Interface determinants of a modelled antibody against a DUF4911 domain-containing protein

The target was a DUF4911 domain-containing protein from a Clostridiales bacterium, and the sequence shown may be one domain of it. The binder was an antibody variable fragment with a heavy chain (HC) and a light chain (LC), each numbered sequentially from its first residue.

Target sequence: MRSLEVLRRRTQLGDTDCTLVYFITVDDIADAATELRFESYGVGITICERDETAVVRCVTQSSLSVFELVRKLHDHTVTPVTVADVVYDWLACCEAAS

Starting design: VH: QVQLVQSGAEVKKPGSSVKVSCKASGGTISRMRISWVRQAPGQGLEWMGWIKPSLGKTNYAQKFQGRVIITADESSNTAYMELNSLKSEDTAVYYCAKFGLLEVIYNNFDGLYDNTIWGQGTMVTVSS VL: DIVLTQTPLSLPVSLGDQASISCRSSQSLLNSHGQTWLHWYLQKPGQSPKLLIYKVSNRASGVPDRFSGSGSGTDFTLKISRVEAEDLGVYFCSQNLYQLGYTFGAGTKLELK

Here is the predicted structure of the unmutated complex.
Amino acid sequence: MRSLEVLRRRTQLGDTDCTLVYFITVDDIADAATELRFESYGVGITICERDETAVVRCVTQSSLSVFELVRKLHDHTVTPVTVADVVYDWLACCEAAS
Amino acid sequence: QVQLVQSGAEVKKPGSSVKVSCKASGGTISRMRISWVRQAPGQGLEWMGWIKPSLGKTNYAQKFQGRVIITADESSNTAYMELNSLKSEDTAVYYCAKFGLLEVIYNNFDGLYDNTIWGQGTMVTVSS
Amino acid sequence: DIVLTQTPLSLPVSLGDQASISCRSSQSLLNSHGQTWLHWYLQKPGQSPKLLIYKVSNRASGVPDRFSGSGSGTDFTLKISRVEAEDLGVYFCSQNLYQLGYTFGAGTKLELK
Repeated sequence: MRSLEVLRRRTQLGDTDCTLVYFITVDDIADAATELRFESYGVGITICERDETAVVRCVTQSSLSVFELVRKLHDHTVTPVTVADVVYDWLACCEAAS
Repeated sequence: QVQLVQSGAEVKKPGSSVKVSCKASGGTISRMRISWVRQAPGQGLEWMGWIKPSLGKTNYAQKFQGRVIITADESSNTAYMELNSLKSEDTAVYYCAKFGLLEVIYNNFDGLYDNTIWGQGTMVTVSS
Repeated sequence: DIVLTQTPLSLPVSLGDQASISCRSSQSLLNSHGQTWLHWYLQKPGQSPKLLIYKVSNRASGVPDRFSGSGSGTDFTLKISRVEAEDLGVYFCSQNLYQLGYTFGAGTKLELK
């Protein structure tokens, strides 16, 4: 699993000023049934001052979609403790068009 | 760690209504998608609907549309399922559940995967 | 509506046997993000269902590696390499693709011969 920082912002969490880092994870997937190799993208958030990180692995195979998701996480100041629920809702809500 | 605790067993007459509660702890219910699933004795699992309180959204299975009402109260951190016009075939165990089927790693808690949580179930018996 | 059809409905085994349970969906469970939202649960008598496998092949926390899932599109299989007494019960497949709601298969009862 590799990671790539995409965005960061400063915000107030409780009574402290914190830096939130929003990043993408990349996993190399080998599908034994199809013998294909591909990249799967996840998202992550770190609160630097707290050494607190959450990663949601393997969210999409679309690099375009994962960058859009990370921007949404950043713009709404999503935190490590809530990111999994936000990603779940994003997947459940936005995928009906396929 | 999220836990879902349901209200106690109920005995109801046909034609009445039942309202089952599901109290969350270890997390904020408004951010959860809470489903209700029932199981008649000796039968399979039947999804009834879900609520996402922060979005004010519900989705009901077609079989229960018009009879089920799923609500949430953020102040008590509790979801509710109300089933109206009860019949004997509504006798079942009713579960609330949060389905979390993502691969999550939280480095302050090594190996945090699989956040699917079921309530303990509430037996509702409908008899004349 | 997505229908999940499980076979067999009853699977008598001896301890140590390999067991195989099939789930067929009325439509593809593959989303636009390359994920297939097909899951497996075990329910023992008097208990809530317990997640075994999520998204086809991923074992839930604490699930032994004798459980494996496979499949794609509409056809899925749960395998138990060596059945133990604690594995007896009813197995359900489930789907929750997008906003379609949740569907469960009718269940497969794994029981001793």

The site combined a strand (Asp51 to Val56), the loop after it (Arg57 to Gln61) and a helical stretch (Pro80 to Glu95). It was largely acidic at Asp51, Glu52, Asp85, Asp89 and Glu95, basic at Arg57, and nonpolar around Val56, Ala84, Val87 and Leu91, with Tyr88 and Trp90 adding aromatic surface. All structures and outcomes below were computed by a structure prediction model, and none has been confirmed by experiment. The starting design served as the first baseline.

The first design carried glutamine in place of HC Glu103, in CDR-H3, and glutamine in place of LC His33, in CDR-L1. Glu103 had formed a salt bridge and a backbone pairing with target Arg57. His33 had hydrogen-bonded to Thr60, packed against Thr60, Trp90 and Leu91, and paired through its backbone with Gln61. Predicted affinity fell sharply, and the baseline stayed. Neither replacement was placed with confidence, so no new contacts could be read. Neutral glutamine cannot maintain a charge pair with Arg57, which may have contributed.

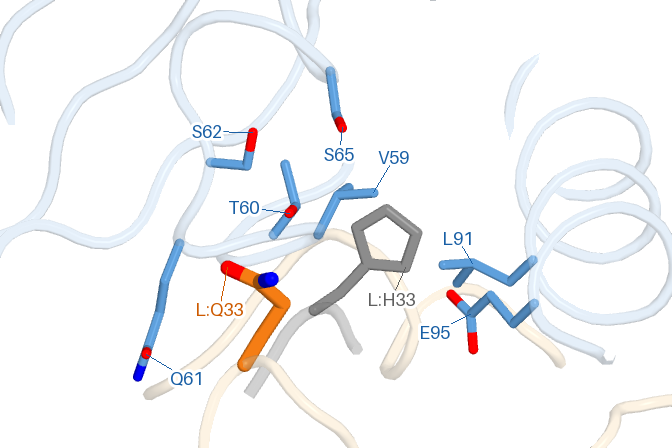
Glutamine in place of LC His33 (orange; old side chain gray), laid onto the earlier design's pose, near target Thr60, Gln61 and Leu91 (blue). Throughout, dashed lines are the polar contacts of just the one model drawn; only those that persist from model to model count as bonds in the text.

The next design placed aspartate at HC Asn107, in CDR-H3, and tryptophan at LC Tyr98, in CDR-L3. Asn107 had bonded to Thr53 through both backbone and side chain and packed on it; Tyr98 had packed on Glu95. The design scored below the baseline in the model, which was retained. Asp107 kept only the backbone pairing, whereas Trp98 gained a hydrogen bond to the backbone of Ala92 and packed along Ala92 to Ala96. The added aromatic contact evidently did not compensate, perhaps because Asp107 brought negative charge near Asp51 and Glu52.

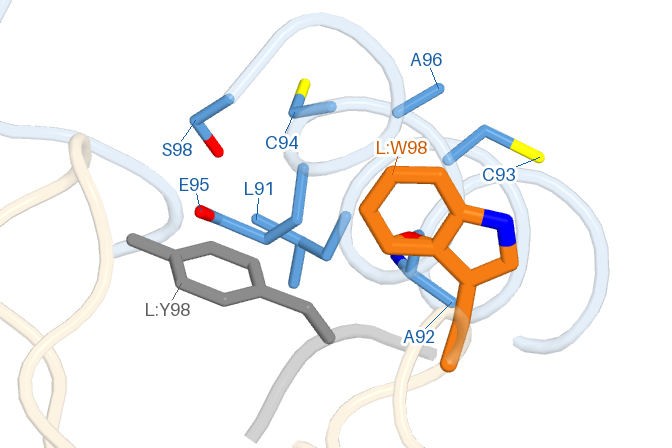
Tryptophan in place of LC Tyr98, with target Ala92, Cys94 and Glu95.

Three light-chain replacements followed: aspartate for His33, asparagine for Gln35, also in CDR-L1, and lysine for Tyr98. His33 and Tyr98 made the contacts already described, and the side chain of Gln35 had hydrogen-bonded to the backbone of Cys58 and Val59. Computed binding went down by a large margin, leaving the baseline in place. The pose shifted: Asp33 and Asn35 only grazed Arg57, and Lys98 touched nothing steadily. HC Tyr113 gained contacts with Ala84 and Asp85, but HC Arg33 lost its salt bridge with Asp89, and LC Trp37 its packing on Tyr88 and Leu91. Aspartate has no ring with which to replace histidine's packing, a possible factor.

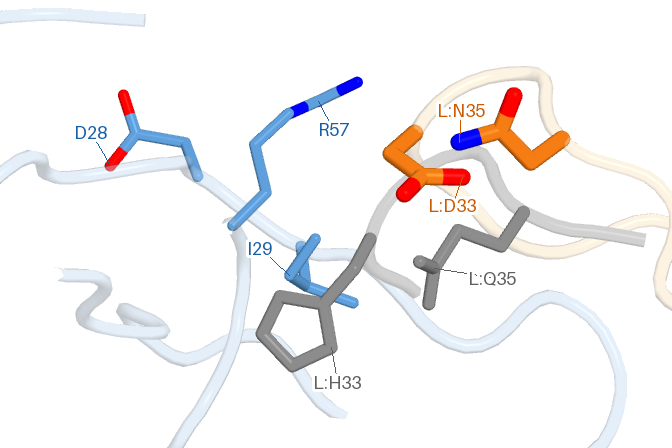
Aspartate in place of LC His33 and asparagine in place of LC Gln35, with the old binder laid onto the new pose, near target Asp28, Ile29 and Arg57.

Attention then passed to CDR-H3, with phenylalanine in place of HC Leu102, methionine in place of Ile105 and glycine in place of Tyr106. Leu102 had packed on Val56, Ala84, Val87 and Tyr88. Ile105 had paired through its backbone with Val55 and packed on Arg57, while Tyr106 had hydrogen-bonded to Glu52 and packed on Glu52, Ala54, Pro80 and Val81. The combination was predicted to diminish binding greatly, so the baseline was kept. No replacement was placed confidently. Glycine, lacking a side chain, could not have reproduced tyrosine's contacts, though the other two changes may also have mattered.

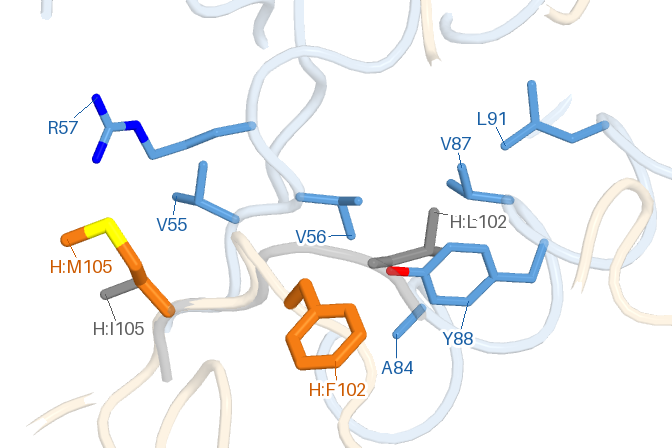
Phenylalanine in place of HC Leu102 and methionine in place of HC Ile105, with target Val55, Arg57, Ala84 and Tyr88.

Another design had leucine in place of HC Arg31, in CDR-H1, and threonine in place of HC Val104, in CDR-H3. Arg31 had packed on Thr82, and Val104 had made only marginal contact with Val55, Val56 and Ala84. Predicted affinity fell by a wide margin and the baseline stood. The model gave no dependable placement for either residue, and the modest earlier contacts do not explain so large a loss.

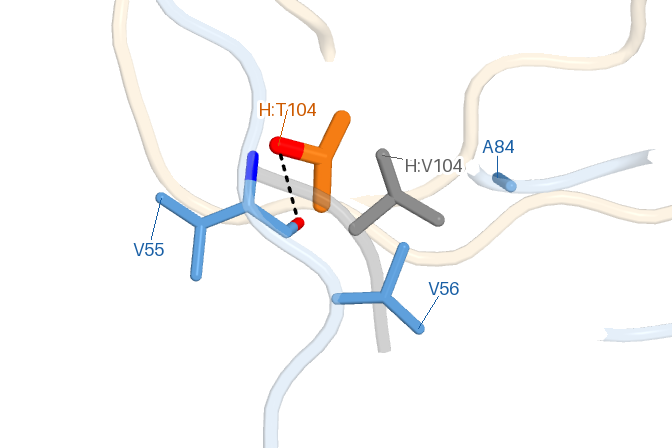
Threonine in place of HC Val104, with target Val55, Val56 and Ala84.

Aspartate in place of HC Tyr106, tyrosine in place of HC Asn107 and aspartate in place of LC Ser32 made up the following design. Tyr106 and Asn107 held the strand contacts given above; Ser32, in CDR-L1, made slight contact with Glu95. Computed binding went far down, and the baseline was unchanged. The new side chains could not be located reliably. Both aspartates replaced residues that had faced target glutamates, so repulsion between like charges is a reasonable inference.

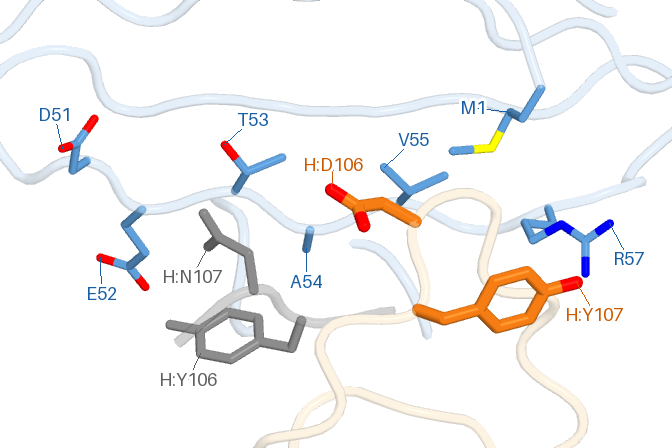
Aspartate in place of HC Tyr106 and tyrosine in place of HC Asn107, laid onto the earlier design's pose, near target Glu52, Thr53 and Ala54.

The next set comprised methionine in place of HC Lys98, in CDR-H3, tyrosine in place of LC His33 and serine in place of LC Tyr98. Lys98 had formed a salt bridge with Asp85; the two light-chain residues made their original contacts. This design scored below the baseline in the model and was not carried forward. Met98 had no steady contact and Ser98 only brushed Glu95. Tyr33 kept the backbone pairing with Gln61 and packed on Thr60, Ser65, Trp90 and Cys94, but lost the hydrogen bond to Thr60. HC Tyr113 again reached Ala84 and Asp85, while LC Trp37 and Asn96 lost contacts with Tyr88. Uncharged methionine cannot pair with Asp85, which may account for part of the decline.

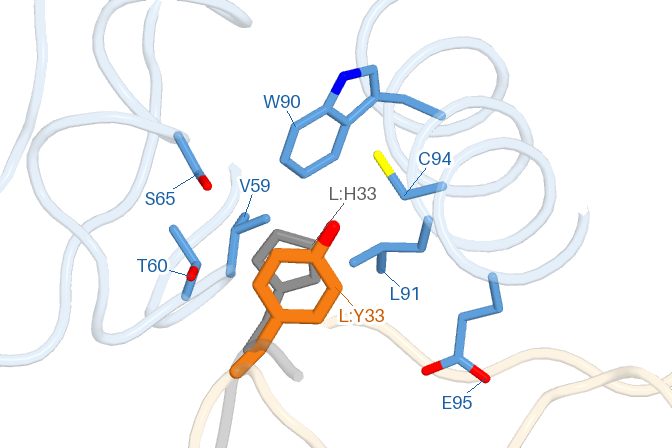
Tyrosine in place of LC His33, with target Thr60, Ser65, Trp90 and Cys94.

Phenylalanine in place of HC Leu102 then reappeared, joined by aspartate in place of HC Asn107 and aspartate in place of LC Asn31, in CDR-L1. Leu102 and Asn107 had their original contacts, and Asn31 had packed on Glu95. The set was predicted to diminish binding strongly, and the baseline remained. None of the three was modelled with confidence. Negative charge at position 31, facing Glu95, may have been unfavourable, but the effects cannot be separated.

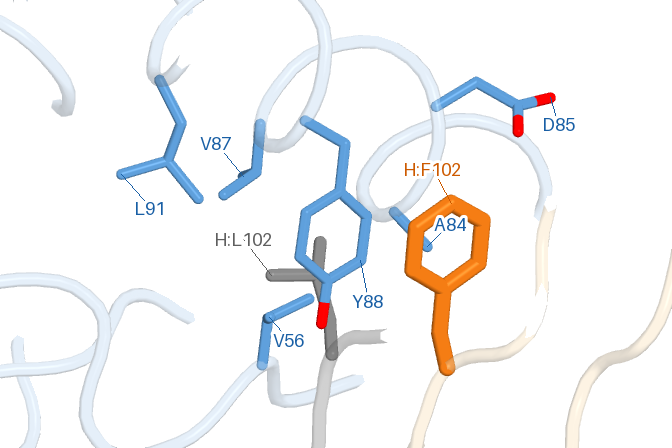
Phenylalanine in place of HC Leu102, with target Val56, Ala84, Val87 and Tyr88.

A further light-chain design had glutamine in place of His33, arginine in place of Tyr98 and leucine in place of Gln99, in CDR-L3. His33 and Tyr98 still held their original contacts, and Gln99 had packed on Ala92. Predicted affinity rose, and this design became the baseline. Gln33 reproduced every contact of His33, Arg98 still packed on Glu95, and Leu99 extended its packing to Tyr88, Leu91 and Ala92. HC Arg33 gained packing on Tyr88, although LC Trp37 and Asn96 lost contacts there. Leucine's nonpolar side chain plausibly suited this patch.

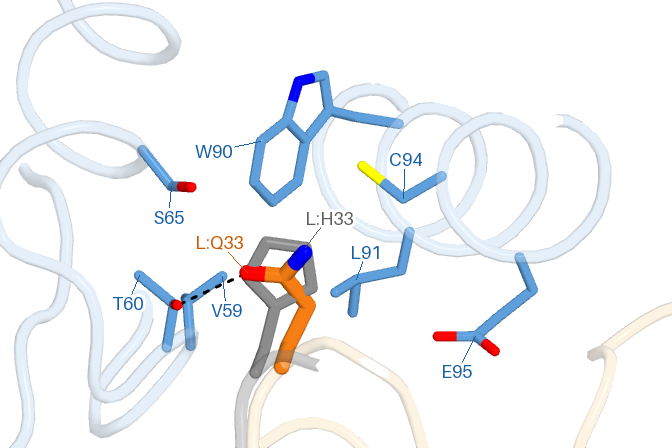
Glutamine in place of LC His33, with target Thr60, Trp90 and Leu91.

On the new baseline, tyrosine replaced HC Arg31, methionine replaced HC Tyr106 and methionine replaced LC Gln33. Arg31 now only skimmed Val81 and Asp85, while Tyr106 and Gln33 had both polar and packing contacts. Computed binding went down greatly, and the baseline was kept. Tyr31 packed on Thr82, Met106 only on Ala54, and Met33 only on Trp90 and Leu91. HC Lys52 exchanged Asp85 for Asp89 and Lys98 regained Asp85, but the side-chain hydrogen bond from Asn107 to the Thr53 backbone was lost. Methionine could not replace the hydrogen bonds to Glu52 and Thr60, a likely contributor.

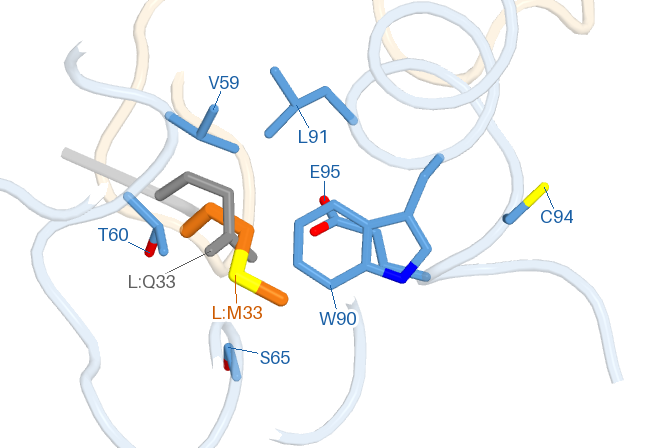
Methionine in place of LC Gln33, with target Thr60, Trp90 and Leu91.

Tyrosine in place of HC Lys52, in CDR-H2, was next combined with phenylalanine in place of HC Leu101, in CDR-H3. Lys52 had formed a salt bridge with Asp85, and Leu101 had no steady contact. The pair was predicted to diminish binding by a large margin; the baseline did not change. Tyr52 barely met Asp89 and Phe101 barely met Tyr88. Loss of lysine's positive charge opposite the acidic helix is the simplest inference.

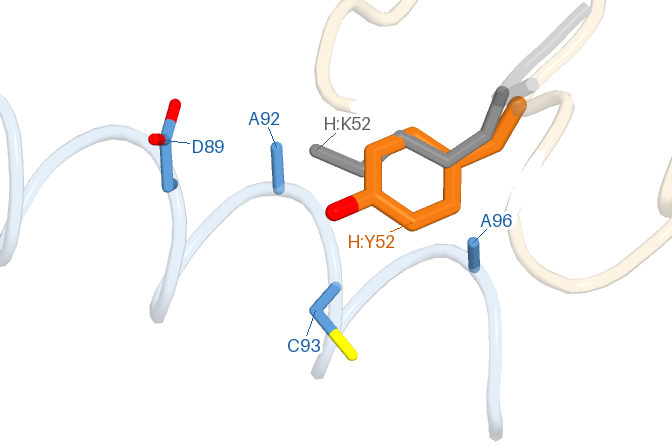
Tyrosine in place of HC Lys52, with the old binder laid onto the new pose, near target Asp89, Ala92 and Cys93.

Threonine in place of HC Leu102, phenylalanine in place of HC Ile105 and aspartate in place of LC Asn31 formed another design. Leu102 packed in the nonpolar patch, Ile105 paired with Val55 and packed on Arg57, and Asn31 packed on Glu95. Predicted affinity dropped steeply and the baseline was retained. No confident contacts emerged. Threonine is smaller and more polar than leucine, which may have weakened the packing, but the other changes could have contributed.

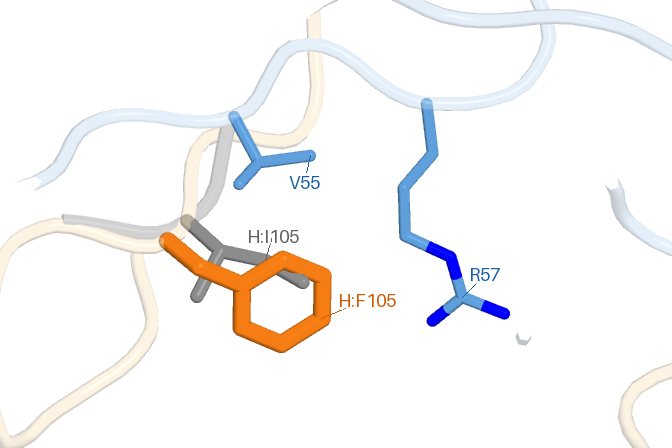
Phenylalanine in place of HC Ile105, with target Val55 and Arg57.

Arginine in place of HC Pro53, in CDR-H2, was paired with leucine in place of HC Asn107. Pro53 had no steady contact, whereas Asn107 bonded to Thr53 through backbone and side chain. This design scored far above the baseline in the model and replaced it. Arg53 still made no steady contact; Leu107 kept the backbone pairing and packed on Thr53. HC Lys52 regained its salt bridge with Asp89, and HC Asn108 hydrogen-bonded to Asp51, while Tyr106 lost contacts with Glu52 and Val81. Leucine's greater hydrophobicity may have favoured the packing, but the share of each replacement is unknown.

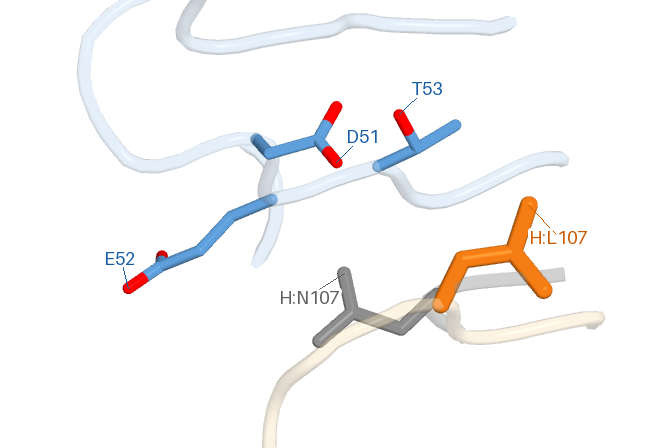
Leucine in place of HC Asn107, with target Asp51, Glu52 and Thr53.

On this baseline, tyrosine in place of HC Lys52 and phenylalanine in place of HC Leu101 returned, with valine in place of LC Leu30, in CDR-L1. Lys52 now packed on and formed a salt bridge with Asp89; the other two had no steady contact. Predicted affinity fell, and the baseline stayed. Tyr52 still packed on Asp89 but without the salt bridge, and neither Phe101 nor Val30 made steady contact. LC Gln33 gained packing on Trp90 as LC Asn96 lost its hydrogen bond to Tyr88. The missing charge pair again offers a plausible reason.

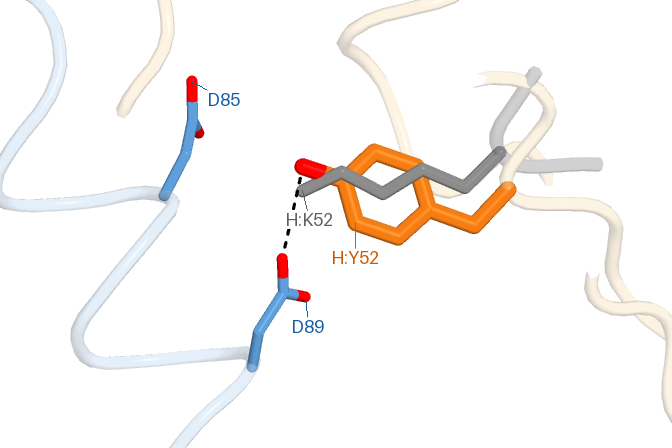
Tyrosine in place of HC Lys52, with target Asp85 and Asp89.

The next design had tyrosine in place of HC Arg31, arginine in place of HC Leu102 and arginine in place of LC Tyr102, in CDR-L3. Arg31 had a salt bridge with Asp85, Leu102 packed on Val56, Ala84 and Tyr88, and LC Tyr102 hydrogen-bonded to Tyr88. Computed binding went down heavily, without a change of baseline. The replacements had no reliable placement. A charged arginine in the nonpolar patch filled by Leu102 was probably unfavourable, though not demonstrably the sole cause.

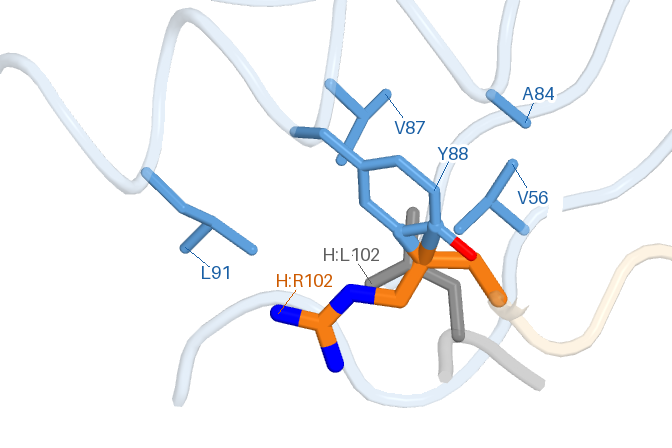
Arginine in place of HC Leu102, with target Val56, Ala84, Val87 and Tyr88.

Arginine in place of HC Leu55, in CDR-H2, was combined with phenylalanine in place of HC Leu101 and glycine in place of HC Phe109, in CDR-H3. Leu55 had just touched Asp89, Leu101 had no steady contact, and Phe109 had packed on Glu52, Thr53, Ala54 and Pro80. The combination was predicted to boost binding and became the baseline. Arg55 made no steady contact, Phe101 formed a backbone hydrogen bond to Tyr88, and Gly109 barely reached Glu52. HC Arg33 and Arg53 gained salt bridges with Asp85, and the Leu102 backbone bonded to Tyr88. Packing of Arg33 on Tyr88 and of Leu107 on Thr53 disappeared, as did the hydrogen bond from LC Asn31 to Glu95. The new charge pairs may have outweighed the lost packing.

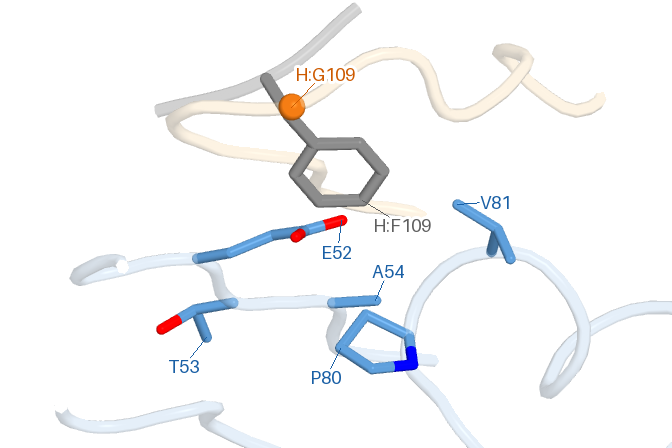
Glycine in place of HC Phe109, with target Glu52, Thr53, Ala54 and Pro80.

This last design was the best overall, with predicted affinity far above that of the starting design.

Final design: VH: QVQLVQSGAEVKKPGSSVKVSCKASGGTISRMRISWVRQAPGQGLEWMGWIKRSRGKTNYAQKFQGRVIITADESSNTAYMELNSLKSEDTAVYYCAKFGFLEVIYLNGDGLYDNTIWGQGTMVTVSS VL: DIVLTQTPLSLPVSLGDQASISCRSSQSLLNSQGQTWLHWYLQKPGQSPKLLIYKVSNRASGVPDRFSGSGSGTDFTLKISRVEAEDLGVYFCSQNLRLLGYTFGAGTKLELK

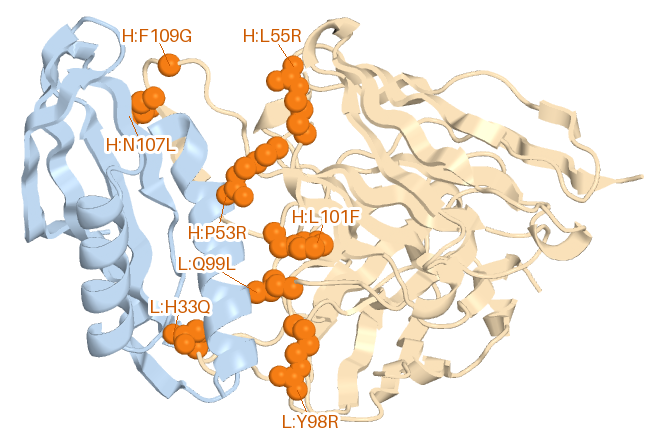
The whole final complex, with the target pale blue, the binder pale orange and the side chains that differ from the start shown as orange spheres.

Taken together, the predictions favoured a binder that matched the target's charges and kept its nonpolar centre filled. Against Asp85 and Asp89, they favoured positive side chains from HC Arg33, Lys52 and Arg53. Tyrosine at position 52 accompanied a decline on two baselines; the phenylalanine at 101 that came with it also occurred in an improved design, which makes the loss of lysine the likelier problem. HC Arg31 was also best left alone, though its contacts did not explain why.

In CDR-H3, the predictions favoured leucine at 102, against Val56, Ala84, Val87 and Tyr88; phenylalanine, threonine and arginine there all accompanied large losses. Ile105 and Tyr106 were likewise best retained, the latter for both packing and its polar contact with Glu52. Glu103 was the natural partner for Arg57, and its loss was the likelier fault in the first design, since glutamine at LC 33 later appeared in an improved one. At HC 107, leucine was favoured over aspartate or tyrosine. These changes were always made in combination, so each judgement remains provisional.

On the light chain, position 33 called for a side chain able both to hydrogen-bond to Thr60 and to pack on Trp90 and Leu91, as histidine and glutamine did. A nonpolar residue at 99 suited Tyr88, Leu91 and Ala92, and arginine was accepted at 98 beside Glu95. The features to avoid were added negative charge near Glu52 or Glu95, charged or undersized residues in the Leu102 patch, and the loss of positive charge facing Asp85 and Asp89.